Client: The site on this Actinomycetes DUF2716 domain-containing protein mixes acidic loops with tryptophans, leucines and arginines. How can a nanobody cover the greasy parts while satisfying the charges?

The target: MTLTPCEDPLPADWISLSELPWHRLVTFGPEGYESYARLRLLPDPAHPGESENDVYAEDWRDGQLARLFGLLAAHTATPDDCYFCAWEGLAQGNPPAPAPQVIVPHRRYWLFRGPLADAGNWPESYRLGGAEPAFAWPSDRAWWVTLDVDPHWAGIAGPASLIGYLTADPHLDVVAADPAAPQPAYR

The starting nanobody: DVQLVESGGGLVQPGGSLRLSCAASGDIISRSANGWYRQAPGKQRELVATILRLGRIIYADSVKGRFTISRDNAKNTVYLQMNSLRPEDTAVYYCNAIRVSIEEPEKNYWGQGTLVTVSS

Modelled complex:
């Protein structure tokens, strides 16, 4: 099934009206969760200052985000009713009828709705290709996932028991994180 | 005064191949999302492929398996290898660079485009 553009931006008010600094908001999501983690799509840099020029395409861990969503489906009462944001920077043409925009400083998104199983399945008319969602959350707001275009990791927010479960999964590279601390980054 | 300059476009028969290059006059390929977009006459510009700052790649469904994006940061250049070309691939192809950072405002750069015509 294809995700549906939302009719209005109201379901995303907790993002667009947040008072968090924008860079915190787009990397770990809104406040109100017990615990936070990072799903590492690349290893953390071996040392501070490791260059992005030493990163190779084959180092990316394919399928990690899809596996994460597969596990998260069991941790919400609304796995068939989720919201997704797509970064407008990928869609630099004119979309057809507009999806409601979610706007924060320095990032703009389109808002879609559908089952978690359809994450990334954008309507073809939006020409987003196979882009992964920048944001994903179930309608009951049980957890939050974000993958901004800058970091090598996806941010996860949720109950402490969920974060503990994810960090123990042998097939995901999830580490607990403090959103208030500096995060590892390639230079 | 940063510029992106595309090259490698031309006329090719269906089933043929072309390789596009995008050279930057400044240091903007590194630390950027780099993409190829295309616009056919009377159509809207659409994503073809993008390679994000740290190498994550996204392809439009219509080109997946046929096109390959790559980047050489040392040469400040982005490439698009186009194989198994079809008439519907006919378009002006544009190179794009978006400097992305959670520490500063994004900046968006476009090239002037190179024409690809696929015709029997």
């Amino acid at each position: 099934m294809t995700l549906t553009p939302c009719e209005d931006p109201l379901p995303a008010d907790w993002i667009s009206l947040s008072e968090l600094p924008w860079h915190r908001l787009v990397t770990f999501g809104p406040e109100g969760y017990e615990s936070y983690a990072r799903l590492r799509l690349l290893p953390d840099p071996a040392h501070p200052g490791e260059s992005e020029n030493d990163v190779y395409a084959e180092d990316w861990r394919d399928g990690q985000l899809a596996r994460l969503f597969g596990l998260l489906a069991a941790h919400t009462a609304t796995p068939d009713d989720c919201y997704f944001c797509a970064w407008e920077g990928l869609a630099q043409g004119n979309p057809p009828a507009p999806a409601p925009q979610v706007i924060v400083p320095h990032r703009r998104y389109w808002l879609f709705r559908g089952p978690l199983a359809d994450a990334g399945n954008w309507p073809e008319s939006y020409r987003l290709g196979g882009a992964e969602p920048a944001f994903a959350w179930p309608s009951d707001r049980a957890w939050w996932v974000t993958l901004d275009v800058d970091p090598h990791w996806a941010g996860i927010a949720g109950p402490a028991s969920l974060i503990g479960y994810l960090t123990a999964d042998p097939h995901l590279d999830v580490v607990a994180a403090d959103p208030a601390a500096p995060q590892p980054a390639y230079r | 005064d940063v510029q992106l300059v595309e090259s490698g476009g031309g006329l090719v028969q269906p089933g043929g191949s072309l390789r596009l290059s995008c050279a930057a006059s400044g240091d903007i390929i590194s630390r950027s999302a780099n993409g190829w977009y295309r616009q056919a006459p009377g159509k809207q510009r659409e994503l073809v492929a993008t390679i994000l700052r740290l190498g994550r790649i996204i392809y439009a469904d219509s080109v997946k398996g046929r096109f390959t994006i790559s980047r050489d940061n040392a040469k400040n250049t982005v490439y698009l290898q186009m194989n198994s070309l079809r008439p519907e691939d006919t378009a002006v192809y544009y190179c794009n660079a978006i400097r992305v950072s959670i520490e500063e405002p994004e900046k968006n750069y476009w090239g002037q485009g190179t024409l690809v015509t696929v015709s029997s």

Consultant: We can examine that by comparing each design with the reference, the best one so far. All structures and outcomes here are computed, not measured. Numbering runs sequentially along each chain and follows no antibody scheme.

Client: What does N34→L do in CDR1?

Consultant: The modelled interface improves, and this becomes the reference. Neither residue holds a steady contact with the target, so the effect is probably indirect, perhaps through loop positioning. Binder R31 and R71 gain salt bridges to target D150 and E52 respectively, though some backbone hydrogen bonds disappear.

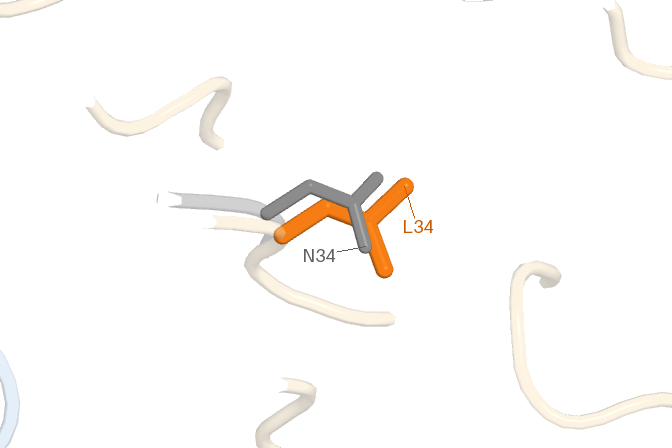
N34→L, with the old side chain gray and the new orange; target residues, blue in other close-ups, are too distant to draw. In every panel, a dashed line is a polar contact in that particular model; some don't hold up in repeat predictions, and the text doesn't count them.

Client: And G55→P in CDR2?

Consultant: Predicted affinity is about the same, so glycine stays. It only grazes target A57, whereas proline rests against W60. Binder Y37 loses hydrogen bonds to the target backbone, which may offset that gain.

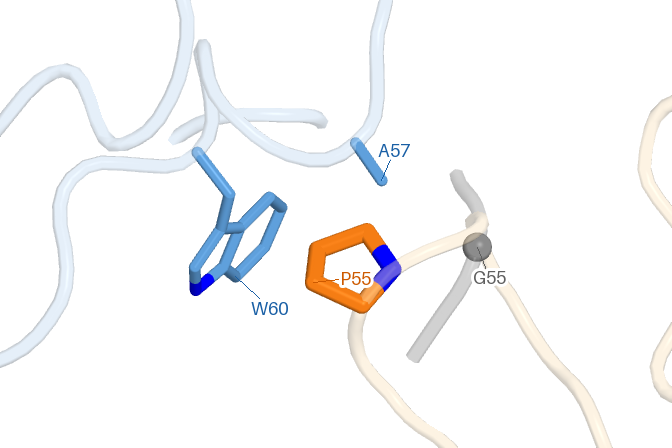
G55→P beside target A57 and W60, with the old binder laid onto the new pose.

Client: What about A33→V/L54→I, in CDR1 and CDR2?

Consultant: The modelled interface deteriorates, and neither is kept. Valine meets target W87 as alanine does. Isoleucine, branching nearer the backbone, gains target W60 but gives up E52, V55 and Y186. That suggests a poorer fit, although valine could share the blame.

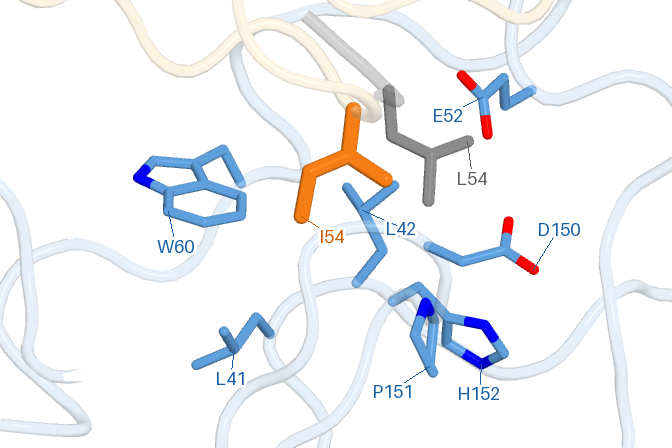
L54→I among target L42, E52, W60 and H152.

Client: How does R53→Y/I98→A fare, across CDR2 and CDR3?

Consultant: Predicted affinity decreases sharply. Tyrosine still touches target E52 and D150 but cannot replace arginine's salt bridges to them. Alanine also surrenders most of isoleucine's contact with target W87 and G89. Either loss could matter, and the reference stands.

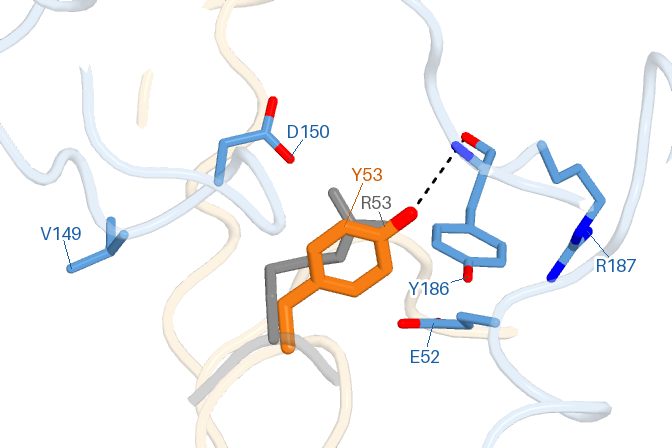
R53→Y near target E52, D150 and Y186.

Client: Suppose the changes are S30→Y/R53→L, in CDR1 and CDR2?

Consultant: Predicted affinity decreases, so both are dropped. Tyrosine lies against target R187, which serine hardly reaches, but leucine retains only contact with target D150, without the salt bridges. A new bridge from binder R31 to target E52 may soften the loss.

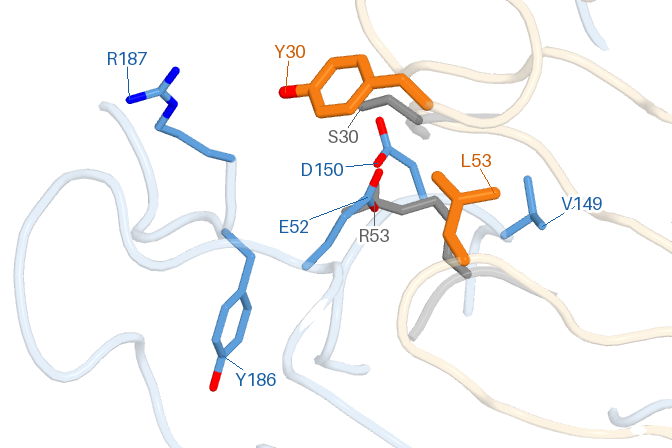
S30→Y/R53→L with target E52, D150 and R187.

Client: And T50→W/R53→V, both in CDR2?

Consultant: The modelled interface deteriorates greatly, leaving the reference in place. Tryptophan covers target L90 better than threonine does, but valine merely brushes E52. The added nonpolar contact apparently cannot repay the loss of arginine's polar network, and tryptophan's bulk may carry its own cost.

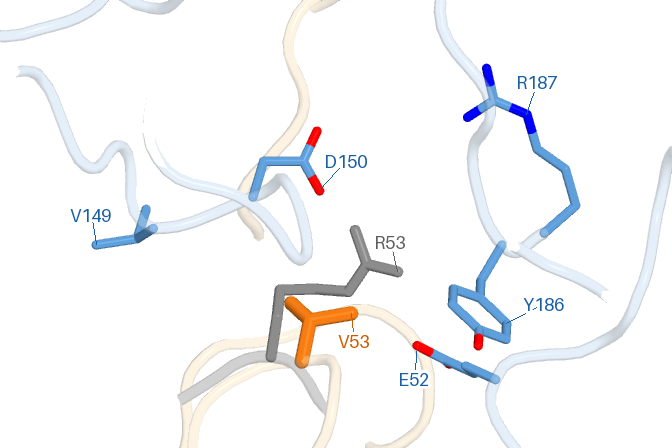
R53→V beside target E52, V149 and D150.

Client: What comes of L52→V/N108→Q, in CDR2 and CDR3?

Consultant: Predicted affinity holds level, and neither is adopted. Valine trades glancing contacts with target W87 and L90 for V149, while the longer glutamine hydrogen-bonds to target Q92. An extra contact need not bring a net gain.

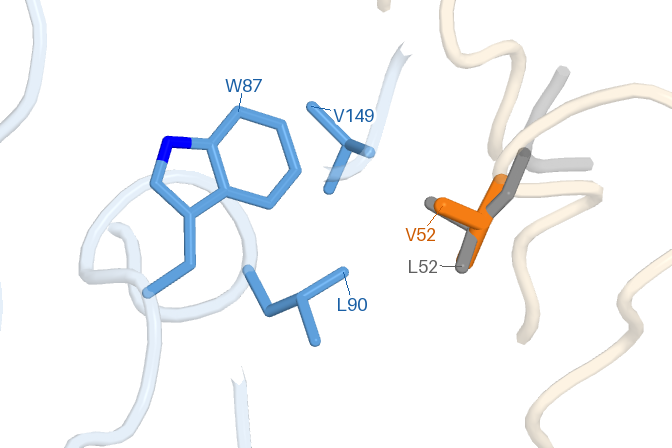
L52→V among target W87, L90 and V149.

Client: What about R31→Q/R53→V?

Consultant: A large decrease in predicted affinity rules this design out. Glutamine loses the CDR1 arginine's hold on target E52, D150 and R187, and valine only skims the acids. Removing both positive charges from this acidic patch is the likely cause, though their shares cannot be separated.

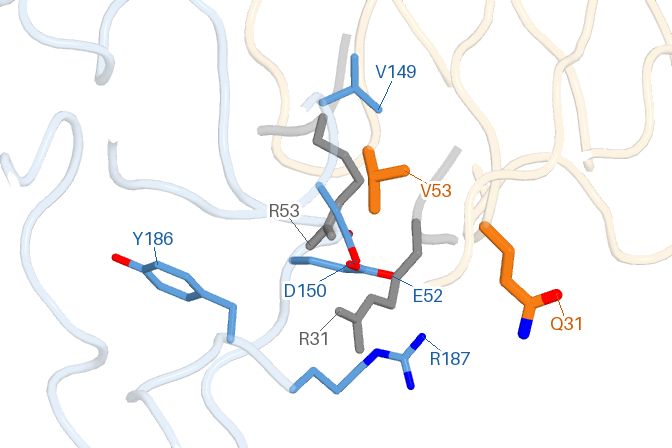
R31→Q/R53→V with target E52, D150 and R187.

Client: How about S30→I/I98→R?

Consultant: The modelled interface deteriorates, so the reference stays. Isoleucine at 30 scarcely reaches the target. Arginine at 98 keeps target W87 and forms a salt bridge with E88, but loses G89. Binder Y37 also loses its hydrogen bonds to the target backbone, suggesting that the long, charged side chain disturbs its neighbours.

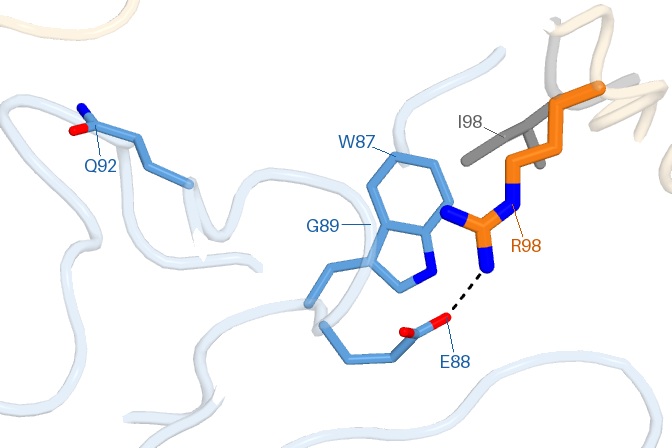
I98→R near target W87, E88, G89 and Q92.

Client: What happens with L54→Y/I58→L in CDR2?

Consultant: Predicted affinity increases, and both changes carry forward. Tyrosine keeps target L42, E52, H152 and Y186, adds W60 and P151, and hydrogen-bonds to the backbone of D150 and H152. Leucine at 58 meets target L90 and A131 just as isoleucine does. A ring filling this aromatic pocket is thus the likelier explanation, but it is not tested alone.

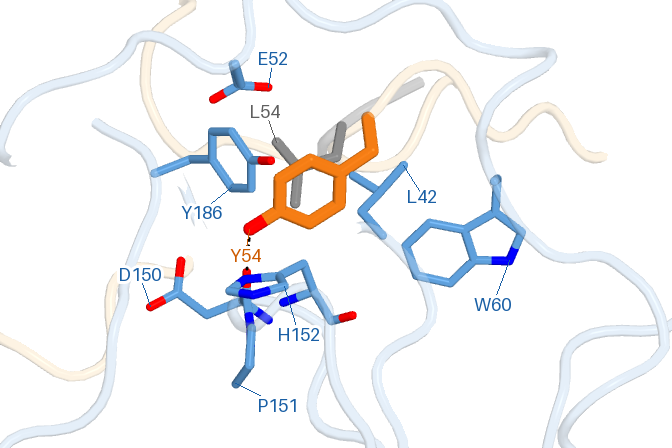
L54→Y among target L42, W60, D150, P151, H152 and Y186.

Client: And R56→L/V100→I, in CDR2 and CDR3?

Consultant: The modelled interface is about as good as before, so neither is retained. Leucine keeps target W60 without arginine's salt bridge to E132, and isoleucine preserves valine's contacts with target W87 and V149. That bridge seems dispensable, unless gains elsewhere mask its loss.

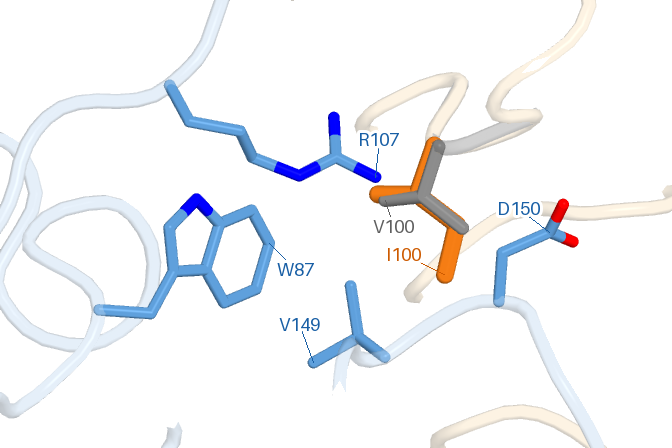
V100→I beside target W87, R107, V149 and D150.

Client: What does R31→Y/A33→L do in CDR1?

Consultant: Predicted affinity decreases steeply, and both are discarded. Tyrosine finds no stable partner, forfeiting the salt bridge to target D150. Leucine reaches target L90 as well as W87, but may crowd the interface, since binder R53 also loses its hydrogen bond to the target Y186 backbone.

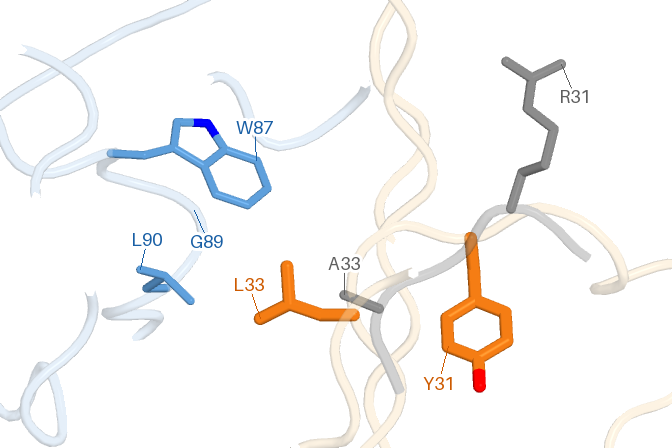
R31→Y/A33→L with target W87, G89 and L90, the old binder laid onto the new pose.

Client: What about I28→S/K107→E, in CDR1 and CDR3?

Consultant: The modelled interface improves, giving a new reference. Neither position steadily touches the target before or after, so direct contacts do not explain it. Elsewhere, binder Y37 shifts its hydrogen bonding to the target Q92 backbone, and binder T50 bonds to that of L90.

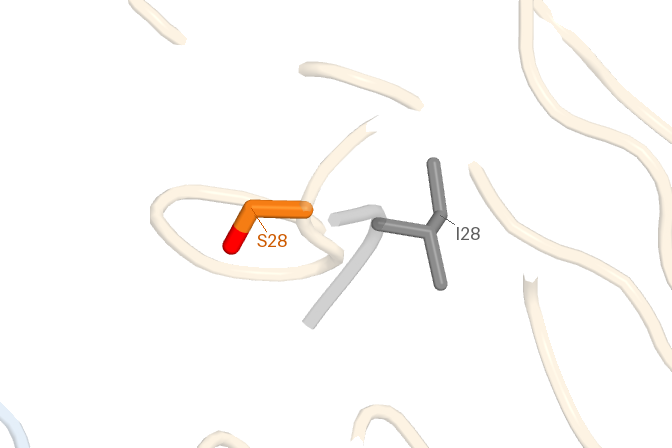
I28→S, with no target residue close enough to draw.

Client: How does L52→F/Y54→G fare?

Consultant: The modelled interface deteriorates severely, and the reference is unchanged. Phenylalanine extends from target L90 to W87 and V149, but glycine vacates the pocket, making only a backbone hydrogen bond to target D150. The pose shifts and binder R31 loses its salt bridge. The missing ring, the added bulk or both may be responsible.

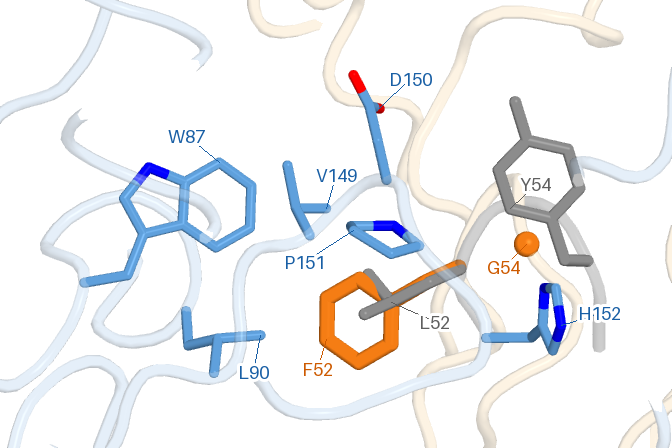
L52→F/Y54→G near target W87, L90, D150 and H152, with the old binder laid onto the new pose.

Client: And Y54→F/G55→N?

Consultant: Predicted affinity hardly moves, so the reference stays. Phenylalanine keeps most pocket contacts without tyrosine's hydrogen bond to target D150, while asparagine settles against target A57. The ring probably matters more than its hydroxyl, although asparagine may compensate.

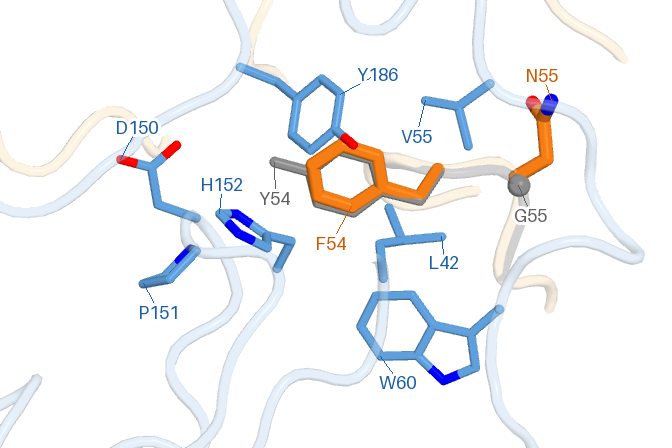
Y54→F/G55→N among target L42, W60, H152 and Y186.

Client: Which design is best overall?

Consultant: The one carrying I28→S/N34→L/L54→Y/I58→L/K107→E. Its interface is confidently modelled, and its predicted affinity is far above that of the start.

Its sequence: DVQLVESGGGLVQPGGSLRLSCAASGDSISRSALGWYRQAPGKQRELVATILRYGRILYADSVKGRFTISRDNAKNTVYLQMNSLRPEDTAVYYCNAIRVSIEEPEENYWGQGTLVTVSS

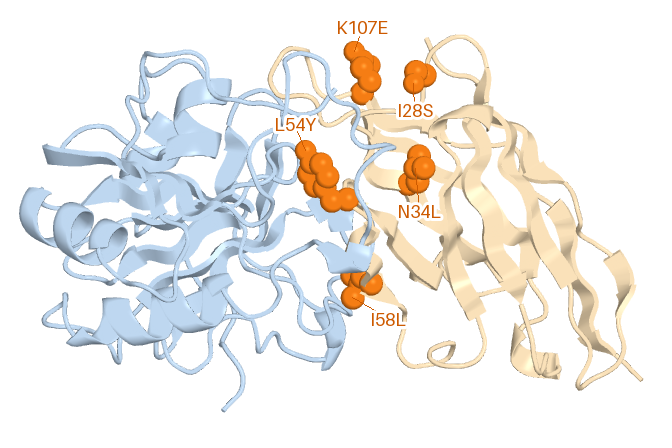
The final complex, with the target pale blue, the binder pale orange and side chains that differ from the start as orange spheres.

Client: So what does this target want from a binder?

Consultant: The predictions favor arginines at binder 31 and 53, facing target E52 and D150, and an aromatic ring at binder 54, among target L42, W60, H152 and Y186. Around target W87, they favor a small residue at binder 33 and aliphatic ones at 98 and 100. Away from direct contact, they prefer binder L34 and the pair S28 and E107, while positions 55 and 56 appear more tolerant.

They argue against emptying the pocket at 54, shrinking or charging 98, and replacing either arginine with a neutral residue. Every design lacking R31 or R53 loses predicted affinity, even with new nonpolar contacts, although each of these warnings rests on paired changes.